# Mutating a nanobody against a nucleotidyltransferase substrate binding protein

The target is a nucleotidyltransferase substrate binding protein from Pseudomonadota.

Target sequence: MDKIKTDNLRKAQNTFERFRQDMKTDRDQAGAVQAFEFCYELSWKLMKRVLESQGQETGSPKDTFRKAALEKLIDDPEIWFEFQKKRNLTTHTYEQEILKEIVSSFDDFSLEIQRRLERVEELMG

Starting nanobody (VHH), numbered sequentially along the chain: DVQLQASGGGSVQAGGSLRLSCVASQNISTFGLMGWYRQVPGSQRERVALISGKSKDYAGSVEGRFTISRDNAKNSIYLQMNNLKPEDSAVYYCRAIRGDEYWGQGTQVTVSS

Predicted complex (target, then binder):
Amino acid sequence: MDKIKTDNLRKAQNTFERFRQDMKTDRDQAGAVQAFEFCYELSWKLMKRVLESQGQETGSPKDTFRKAALEKLIDDPEIWFEFQKKRNLTTHTYEQEILKEIVSSFDDFSLEIQRRLERVEELMG
Amino acid sequence: DVQLQASGGGSVQAGGSLRLSCVASQNISTFGLMGWYRQVPGSQRERVALISGKSKDYAGSVEGRFTISRDNAKNSIYLQMNNLKPEDSAVYYCRAIRGDEYWGQGTQVTVSS
């Protein structure tokens, strides 16, 4: 089994934390949303790789989150179902109300990304 | 270049309290994620508490006893540690994330039974 690495998600985390601190222009806002998308995508794919290394098969992101919760990779799949809804809204950030909806999740997402990085690194250690 | 300086450690009897401080060399309002970690010799660093905007997170072993806080005017985060136990003895490190990761040098907490 190839070694599971968290380096890409940690780099994405750093970019997300940098961009979200200052969203004054449309370009800055687009950067923060793109970093959120990237962190989300890398996170569920990381969970998928961990589950597959344990002999499980996963299909959709929701299936991945349910199995990850059962394996205690995440505490509650409902949190990740909400992040998925926000990720799906990112194609509509032209609308200010939708942008506000996505940004409202950033504080909780920040904490969850760090918790998932640490959980995966603990399991691999 | 960001420097984090942790202080406030010391020796205390079980049941006691300590307050850790972490002062940043730059304006902490620009950091999205900050927190406290601890390490005993021979073990990996473990998360104690995180703060991100209005949201806070605590390790289960310290929830209800420890409180993280942030004071942007003083460029500081704090960890109020109440009802300390011998298993809380460790070197405590502050951490901040903004485009890169920054760690303080640590402050020793020793809790005697």
């Amino acid at each position: 089994m190839d070694k599971i690495k968290t380096d890409n998600l940690r780099k994405a985390q750093n970019t997300f934390e940098r961009f979200r601190q200052d969203m004054k222009t449309d370009r800055d806002q687009a950067g923060a949303v793109q970093a959120f998308e990237f962190c989300y995508e890398l996170s569920w794919k990381l969970m998928k790789r961990v589950l597959e290394s344990q002999g499980q098969e996963t299909g959709s992101p929701k299936d991945t989150f349910r199995k990850a919760a059962l394996e205690k990779l995440i505490d509650d799949p409902e949190i990740w179902f909400e992040f998925q809804k926000k990720r799906n809204l990112t194609t509509h950030t032209y609308e200010q109300e939708i942008l506000k909806e996505i940004v409202s999740s950033f504080d909780d997402f920040s904490l969850e990304i760090q918790r998932r990085l640490e959980r995966v690194e603990e399991l691999m250690g | 270049d960001v420097q984090l300086q942790a202080s406030g450690g010391g020796s205390v009897q079980a049941g006691g309290s300590l307050r850790l401080s972490c002062v940043a060399s730059q304006n902490i309002s620009t950091f999205g994620l900050m927190g406290w970690y601890r390490q005993v010799p021979g073990s990996q660093r473990e998360r104690v508490a995180l703060i991100s905007g209005k949201s806070k997170d605590y390790a289960g072993s310290v929830e209800g006893r420890f409180t993280i806080s942030r004071d942007n005017a003083k460029n500081s985060i704090y960890l109020q540690m109440n009802n300390l136990k011998p298993e809380d003895s460790a070197v405590y490190y502050c951490r901040a994330i903004r485009g890169d990761e920054y760690w303080g040098q640590g402050t020793q907490v020793t809790v005697s039974s």

Every structure here, and every gain, loss or tie in affinity, is a computational estimate rather than a measurement.

## CDR1 and CDR2

The first mutant is T30G, and it is predicted to bind the target about as tightly as the starting design, which remains the current lead. Thr30 in CDR1 only grazes the target's Gln21, and glycine does the same. A side chain this peripheral seems to have little to lose.

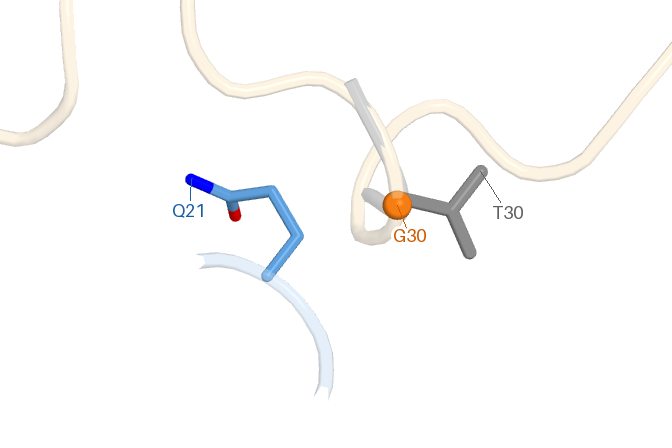
T30G beside the target's Gln21, with the old side chain in gray, the new one in orange and target residues in blue. Throughout, dashed lines are the polar contacts of just the one model drawn; the text counts only contacts that most of the models share.

With S55D, predicted affinity falls sharply. Ser55 in CDR2 rests against the target's Asp107 and Leu111 and hydrogen-bonds to its Asp108. Aspartate gives up the hydrogen bond and the leucine contact, and puts a negative charge beside both target aspartates. Repulsion from this acidic patch is the likely cause.

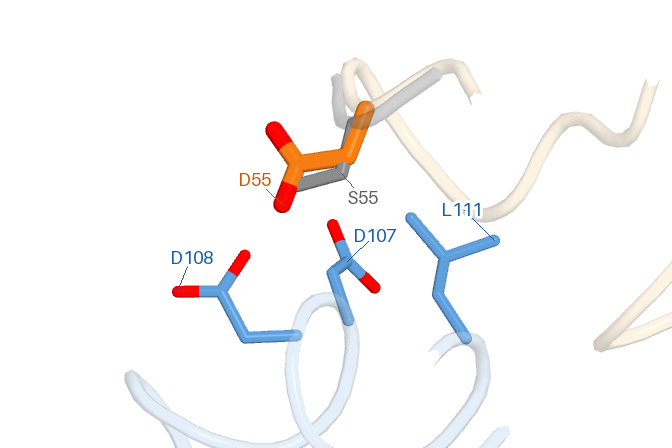
S55D with the target's Asp107, Asp108 and Leu111.

The mutation S52Y modifies the same loop, and computed affinity drops steeply. Ser52 hydrogen-bonds to the target's Arg20, Ser110 and Asp107 backbone while nestling against Asp107 and Leu111. The tyrosine mutant cannot be placed reliably on the target, so its contacts are unknown. Tyrosine keeps a hydroxyl, but its ring is probably too large for the space serine occupies.

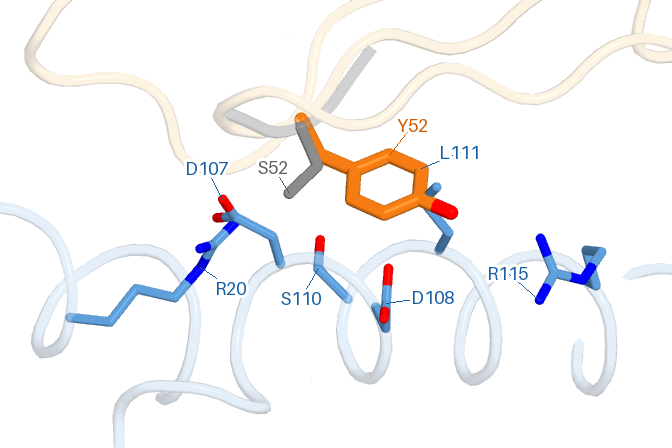
S52Y, laid onto the earlier design's pose, with the target's Arg20, Asp107, Ser110 and Leu111.

Next comes L33R, a far looser binder than the current lead in the prediction. Leu33 in CDR1 lies against the target's Glu17 and Gln114. Arginine forms a salt bridge with Glu17, hydrogen-bonds to Ser110 and Gln114, and touches Leu111.

That looks attractive, but although the binder's Ser52 and Ser55 pick up contacts, hydrogen bonds disappear from its Tyr37, Ser52 and Lys54 to the target's Gln114, Ser110 and Asp107, respectively. Arginine may be competing with its neighbors for partners, and burying a charge is costly.

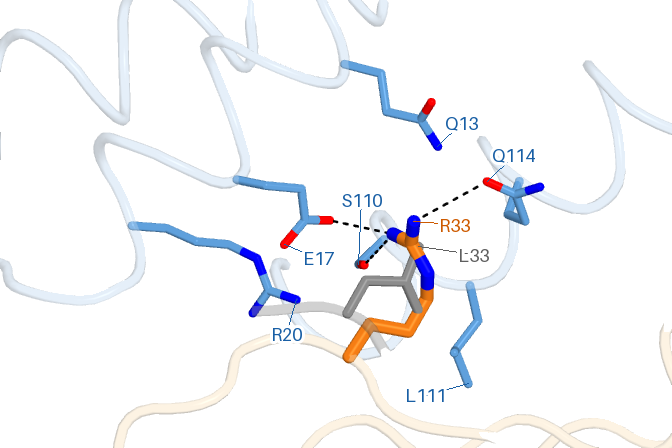
L33R with the target's Glu17, Ser110, Leu111 and Gln114.

With L50V, modelled affinity falls a long way. Leu50 in CDR2 spans the target's Leu111 and Gln114, whereas the shorter valine reaches only Leu111. A new contact between the binder's Ile97 and the target's Gln13 does not compensate. Both side chains are hydrophobic, so length and shape appear to matter here.

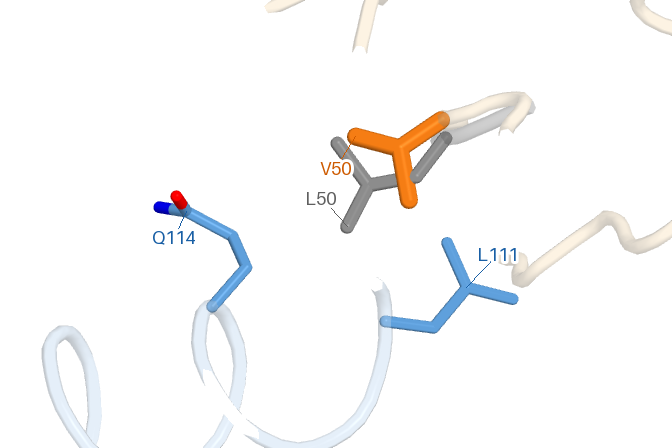
L50V with the target's Leu111 and Gln114.

The mutation G53L alters CDR2, and predicted affinity declines. Gly53 only skims the target's Asp107. In the mutant, the backbone at position 53 hydrogen-bonds to that aspartate, and the binder's Ser52 and Ser55 also gain hydrogen bonds to it. These contacts do not explain the decline.

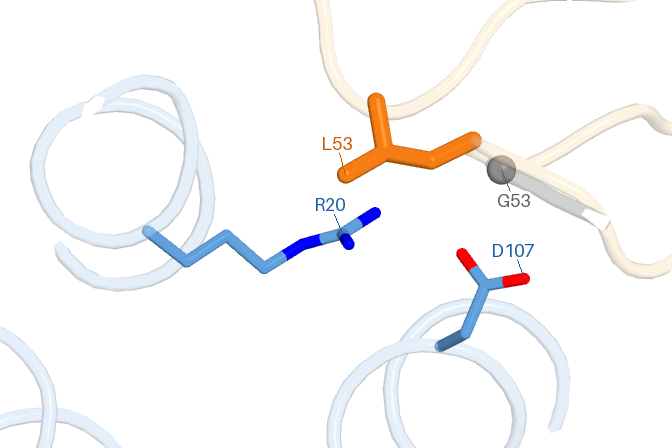
G53L with the target's Arg20 and Asp107.

At the same position, G53R is expected to bind more loosely than the current lead. Arginine reaches the target's Gln21 and hydrogen-bonds to the backbone of Arg20 and Gln21, but brings its positive charge close to Arg20. The binder's Ser52 and Arg95 also swap partners.

Repulsion could contribute, but cannot explain the leucine result. An inference that fits both is that this turn prefers glycine, which can adopt backbone angles that strain other residues. None of the mutations so far is carried forward.

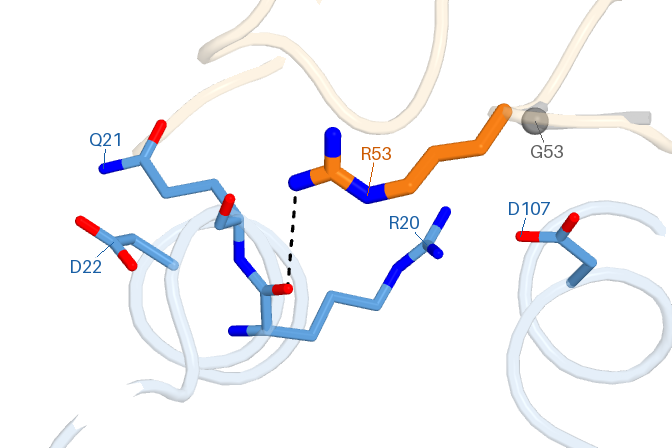
G53R with the target's Arg20, Gln21 and Asp107.

## CDR3

With R98S, predicted affinity rises, and this mutant becomes the current lead. Arg98 leans on the target's Gln21, while serine makes only glancing contact with Asn14, Glu17 and Arg18. No new bond accounts for the gain. The binder may benefit from shedding a long, flexible, positive side chain near a helix that carries Arg18 and Arg20.

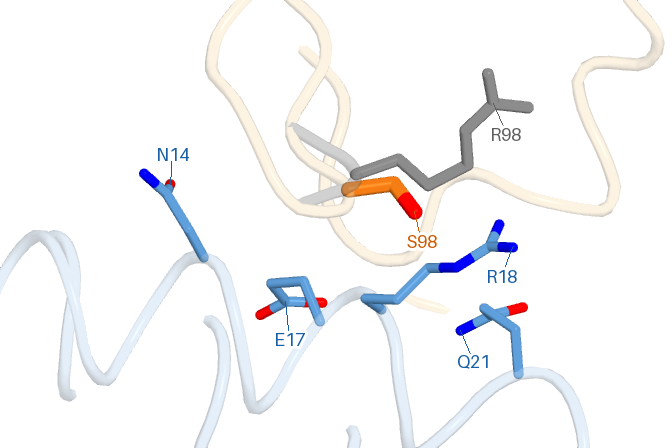
R98S with the target's Asn14, Glu17, Arg18 and Gln21.

The mutation I97W is added next, and computed affinity rises, making R98S+I97W the current lead. Ile97 contacts the target's Asn14 and Glu17. Tryptophan lies against Gln13, Glu17 and Gln114, spanning two target helices, and hydrogen-bonds to Gln13. Its broad ring, with an NH that can donate a hydrogen bond, plausibly suits this surface of long polar side chains.

Elsewhere, the binder's Ser52 trades a hydrogen bond to the target's Ser110 for one to Asp107, and its Lys54 and Arg95 lose theirs to Asp107 and Gln114, respectively.

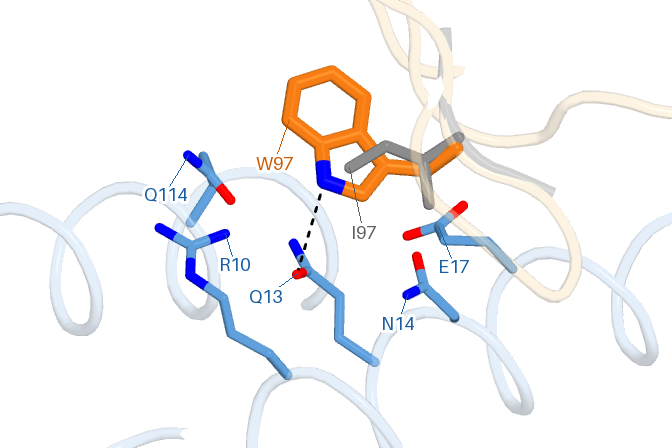
I97W with the target's Gln13, Asn14, Glu17 and Gln114.

The R95L mutant is predicted to be a much looser binder than the current lead. Arg95 sits near the target's Arg10, so removing its charge might seem helpful, yet the mutant settles into no trustworthy binding position. The contacts do not explain this. Arg95 lies at the base of CDR3 and may support the shape of the loop.

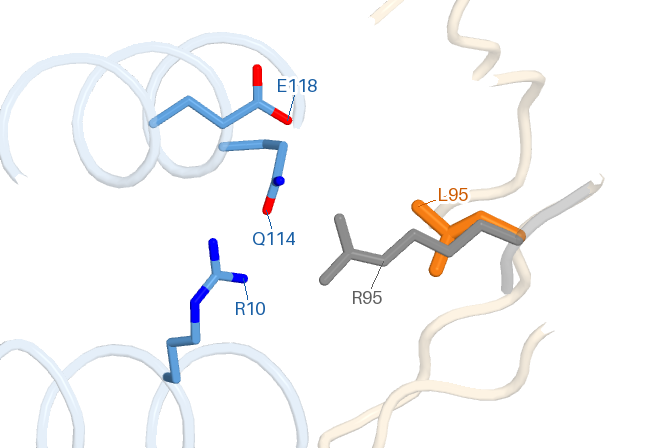
R95L, laid onto the earlier design's pose, with the target's Arg10, Gln114 and Glu118.

## Across the binding loops

With S52G, modelled affinity falls steeply. In the current lead, Ser52 hydrogen-bonds to the target's Arg20 and to both the side chain and backbone of Asp107. Glycine has no hydroxyl and merely brushes Asp107 and Leu111. Some neighbors find new contacts, but the binder's Leu50 loses the target's Leu111, and its Ser55 slips off Asp107. Together with the tyrosine result, this suggests that the site needs a side chain both small and polar.

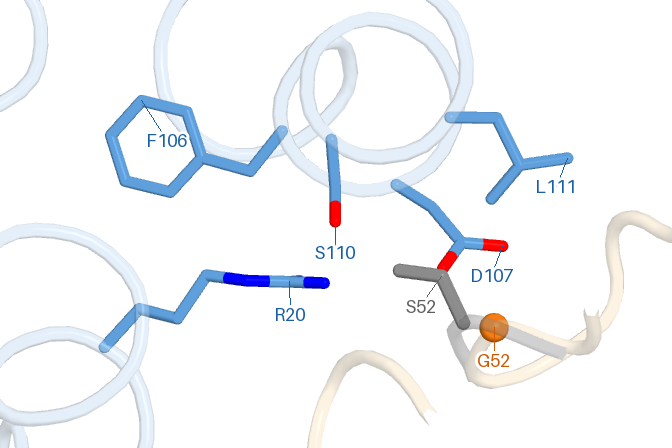
S52G with the target's Arg20, Asp107 and Leu111.

The mutation G32P changes CDR1, and predicted affinity holds steady. Gly32 makes a backbone hydrogen bond to the target's Arg20, whereas proline rests its ring against Arg20 and Gln21. The binder's Leu33, Ser52 and Asp57 also lose contacts. The new packing may roughly offset these losses, and the current lead is unchanged.

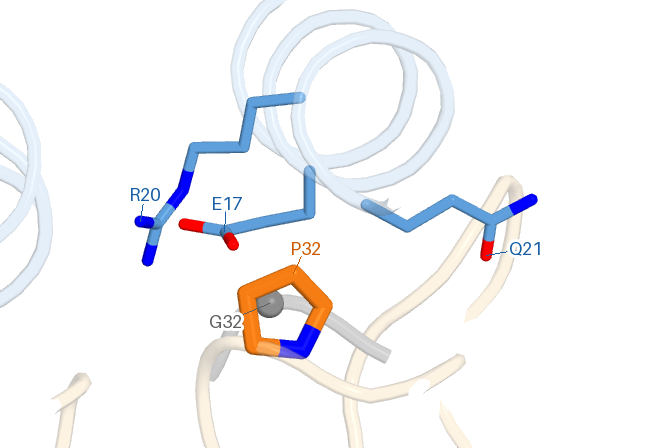
G32P with the target's Glu17, Arg20 and Gln21.

In CDR2, S55R is expected to bind about as tightly as the current lead, and is not kept. Arginine replaces serine's hydrogen bond to the target's Asp108 with a salt bridge and lies along Asp107, Asp108 and Leu111. Meanwhile, the binder's Ser52 loses its bond to the Asp107 backbone.

Compared with the earlier aspartate, this suggests that the acidic patch penalizes a like charge without necessarily rewarding an opposite one. Exposed salt bridges often gain little, because water already stabilizes both partners.

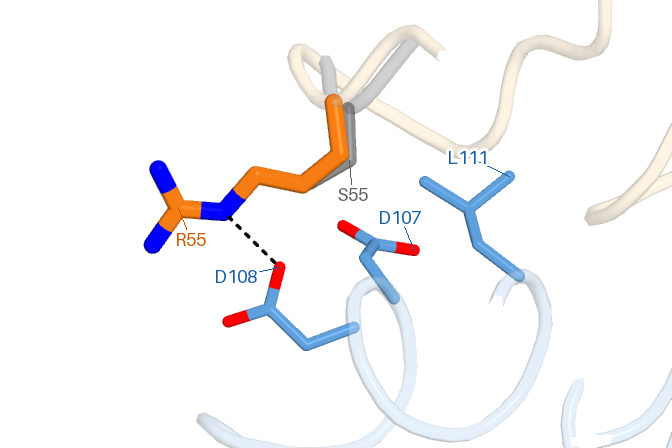
S55R with the target's Asp107, Asp108 and Leu111.

With G99N, computed affinity stays about where it was, so glycine is retained. Gly99 in CDR3 forms a backbone-to-backbone hydrogen bond with the target's Asn14, while asparagine has only faint contact with Asn14 and Arg18. The binder's Trp97 switches its hydrogen bond from the target's Gln13 to Gln114. The bond to Asn14 appears dispensable.

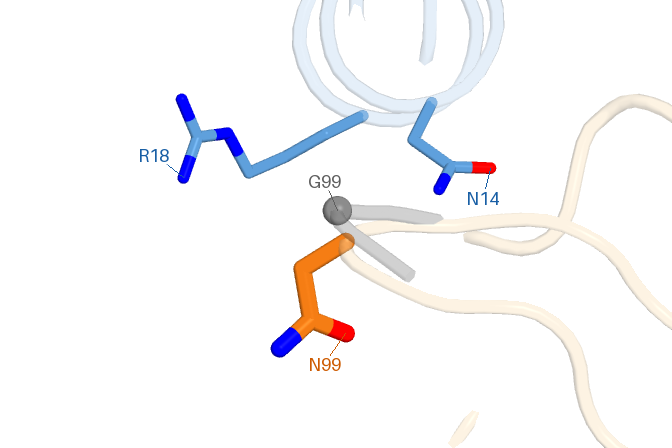
G99N with the target's Asn14 and Arg18.

The mutation S52K returns to CDR2, and predicted affinity drops sharply. No dependable model of the complex emerges. Lysine could in principle pair with the target's Asp107, but it is far longer than serine and would bring a positive charge toward the target's Arg20. Like tyrosine and glycine, it probably cannot reproduce serine's close-fitting hydrogen bonds.

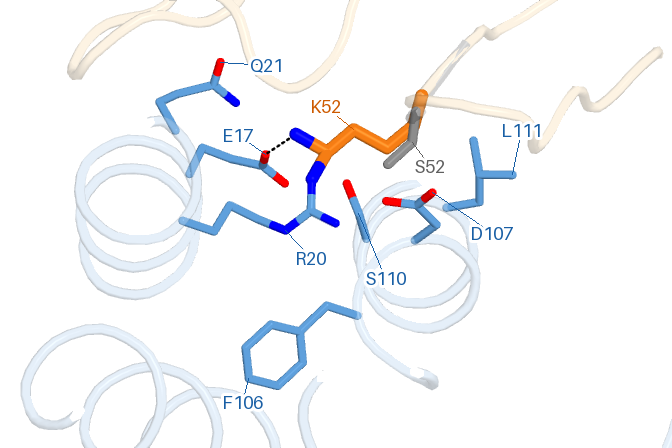
S52K with the target's Arg20, Asp107, Ser110 and Leu111.

The F31L mutant binds about as tightly as the current lead in the prediction, and is not carried forward. Phenylalanine and leucine at this CDR1 position both scarcely reach the target's Gln21. The binder's Gly32 loses its hydrogen bond to the target's Arg20, while Trp97 gains one to Gln114. The aromatic ring seems to add little to the interface.

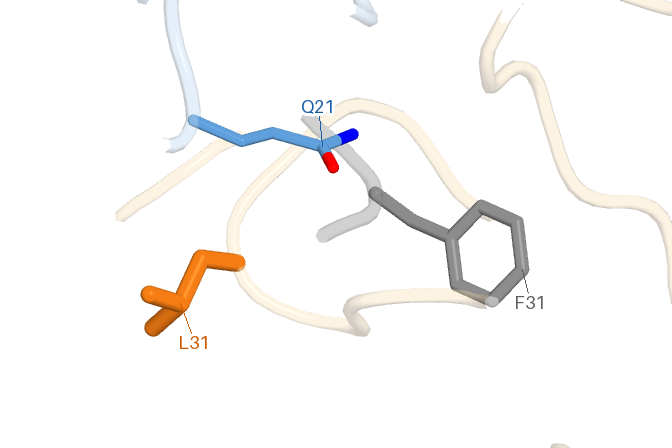
F31L beside the target's Gln21, with the old binder laid onto the new pose.

With D57G, modelled affinity is essentially unchanged, and the current lead stands. Asp57 in CDR2 touches the target's Leu111 and forms a salt bridge with Arg115, whereas glycine hardly meets either. The binder's Arg47 gains contact with Arg115, its Ser52 and Lys54 regain hydrogen bonds, and Trp97 loses its bond to the target's Gln13. Either the salt bridge is worth little or these adjustments make up for it.

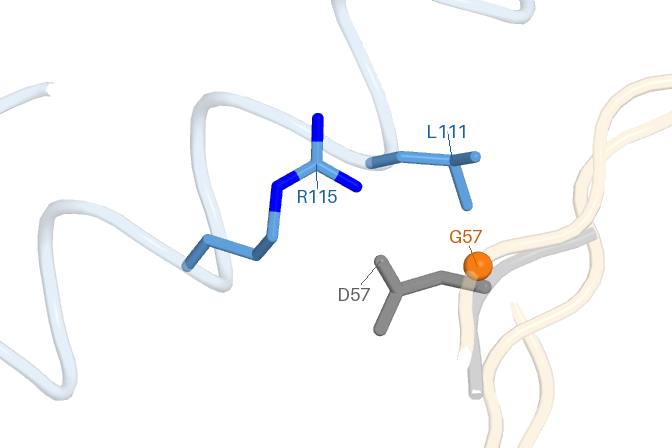
D57G with the target's Leu111 and Arg115.

## The interface as a whole

The best design overall is R98S+I97W. It is predicted to bind far more tightly than the starting nanobody, and its interface is modelled with confidence.

Final sequence: DVQLQASGGGSVQAGGSLRLSCVASQNISTFGLMGWYRQVPGSQRERVALISGKSKDYAGSVEGRFTISRDNAKNSIYLQMNNLKPEDSAVYYCRAWSGDEYWGQGTQVTVSS

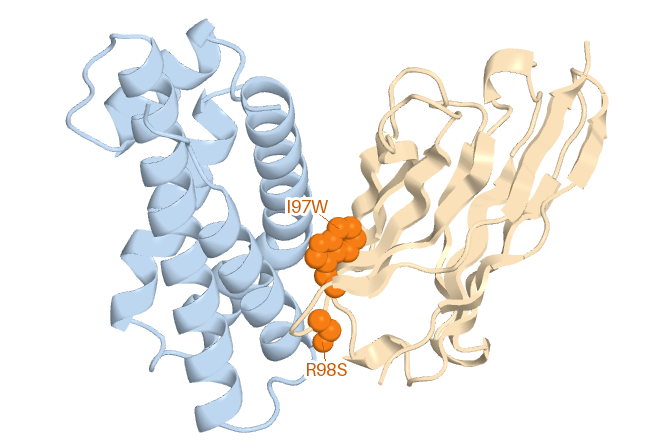
The whole final complex, with the target in pale blue, the binder in pale orange and the side chains that differ from the start as orange spheres.

Against this helical surface, the predictions favor a closely fitted CDR2. They call for serine at binder position 52, hydrogen-bonding to the target's Arg20 and Asp107, and for leucine at 50, long enough to cover Leu111 and Gln114. They also prefer glycine at 53 and, in CDR1, leucine over arginine at 33, against the target's Glu17.

In CDR3, they favor a large aromatic residue at 97, reaching across the target's Gln13, Glu17 and Gln114, with a small, neutral serine at 98 and arginine retained at 95. The framework residues Tyr37 and Arg47 engage the target's Glu118, though no mutant tests their importance. Binder positions 30, 31, 32, 57 and 99 each tolerate the one substitution tried, and 55 accepts serine or arginine.

The predictions argue against a negative charge facing the target's Asp107 and Asp108, against enlarging or removing the side chain at binder position 52, and against shortening the one at 50. They also give no support to adding arginine simply to make a salt bridge: on this surface, fit appears to count for more than extra charge pairs.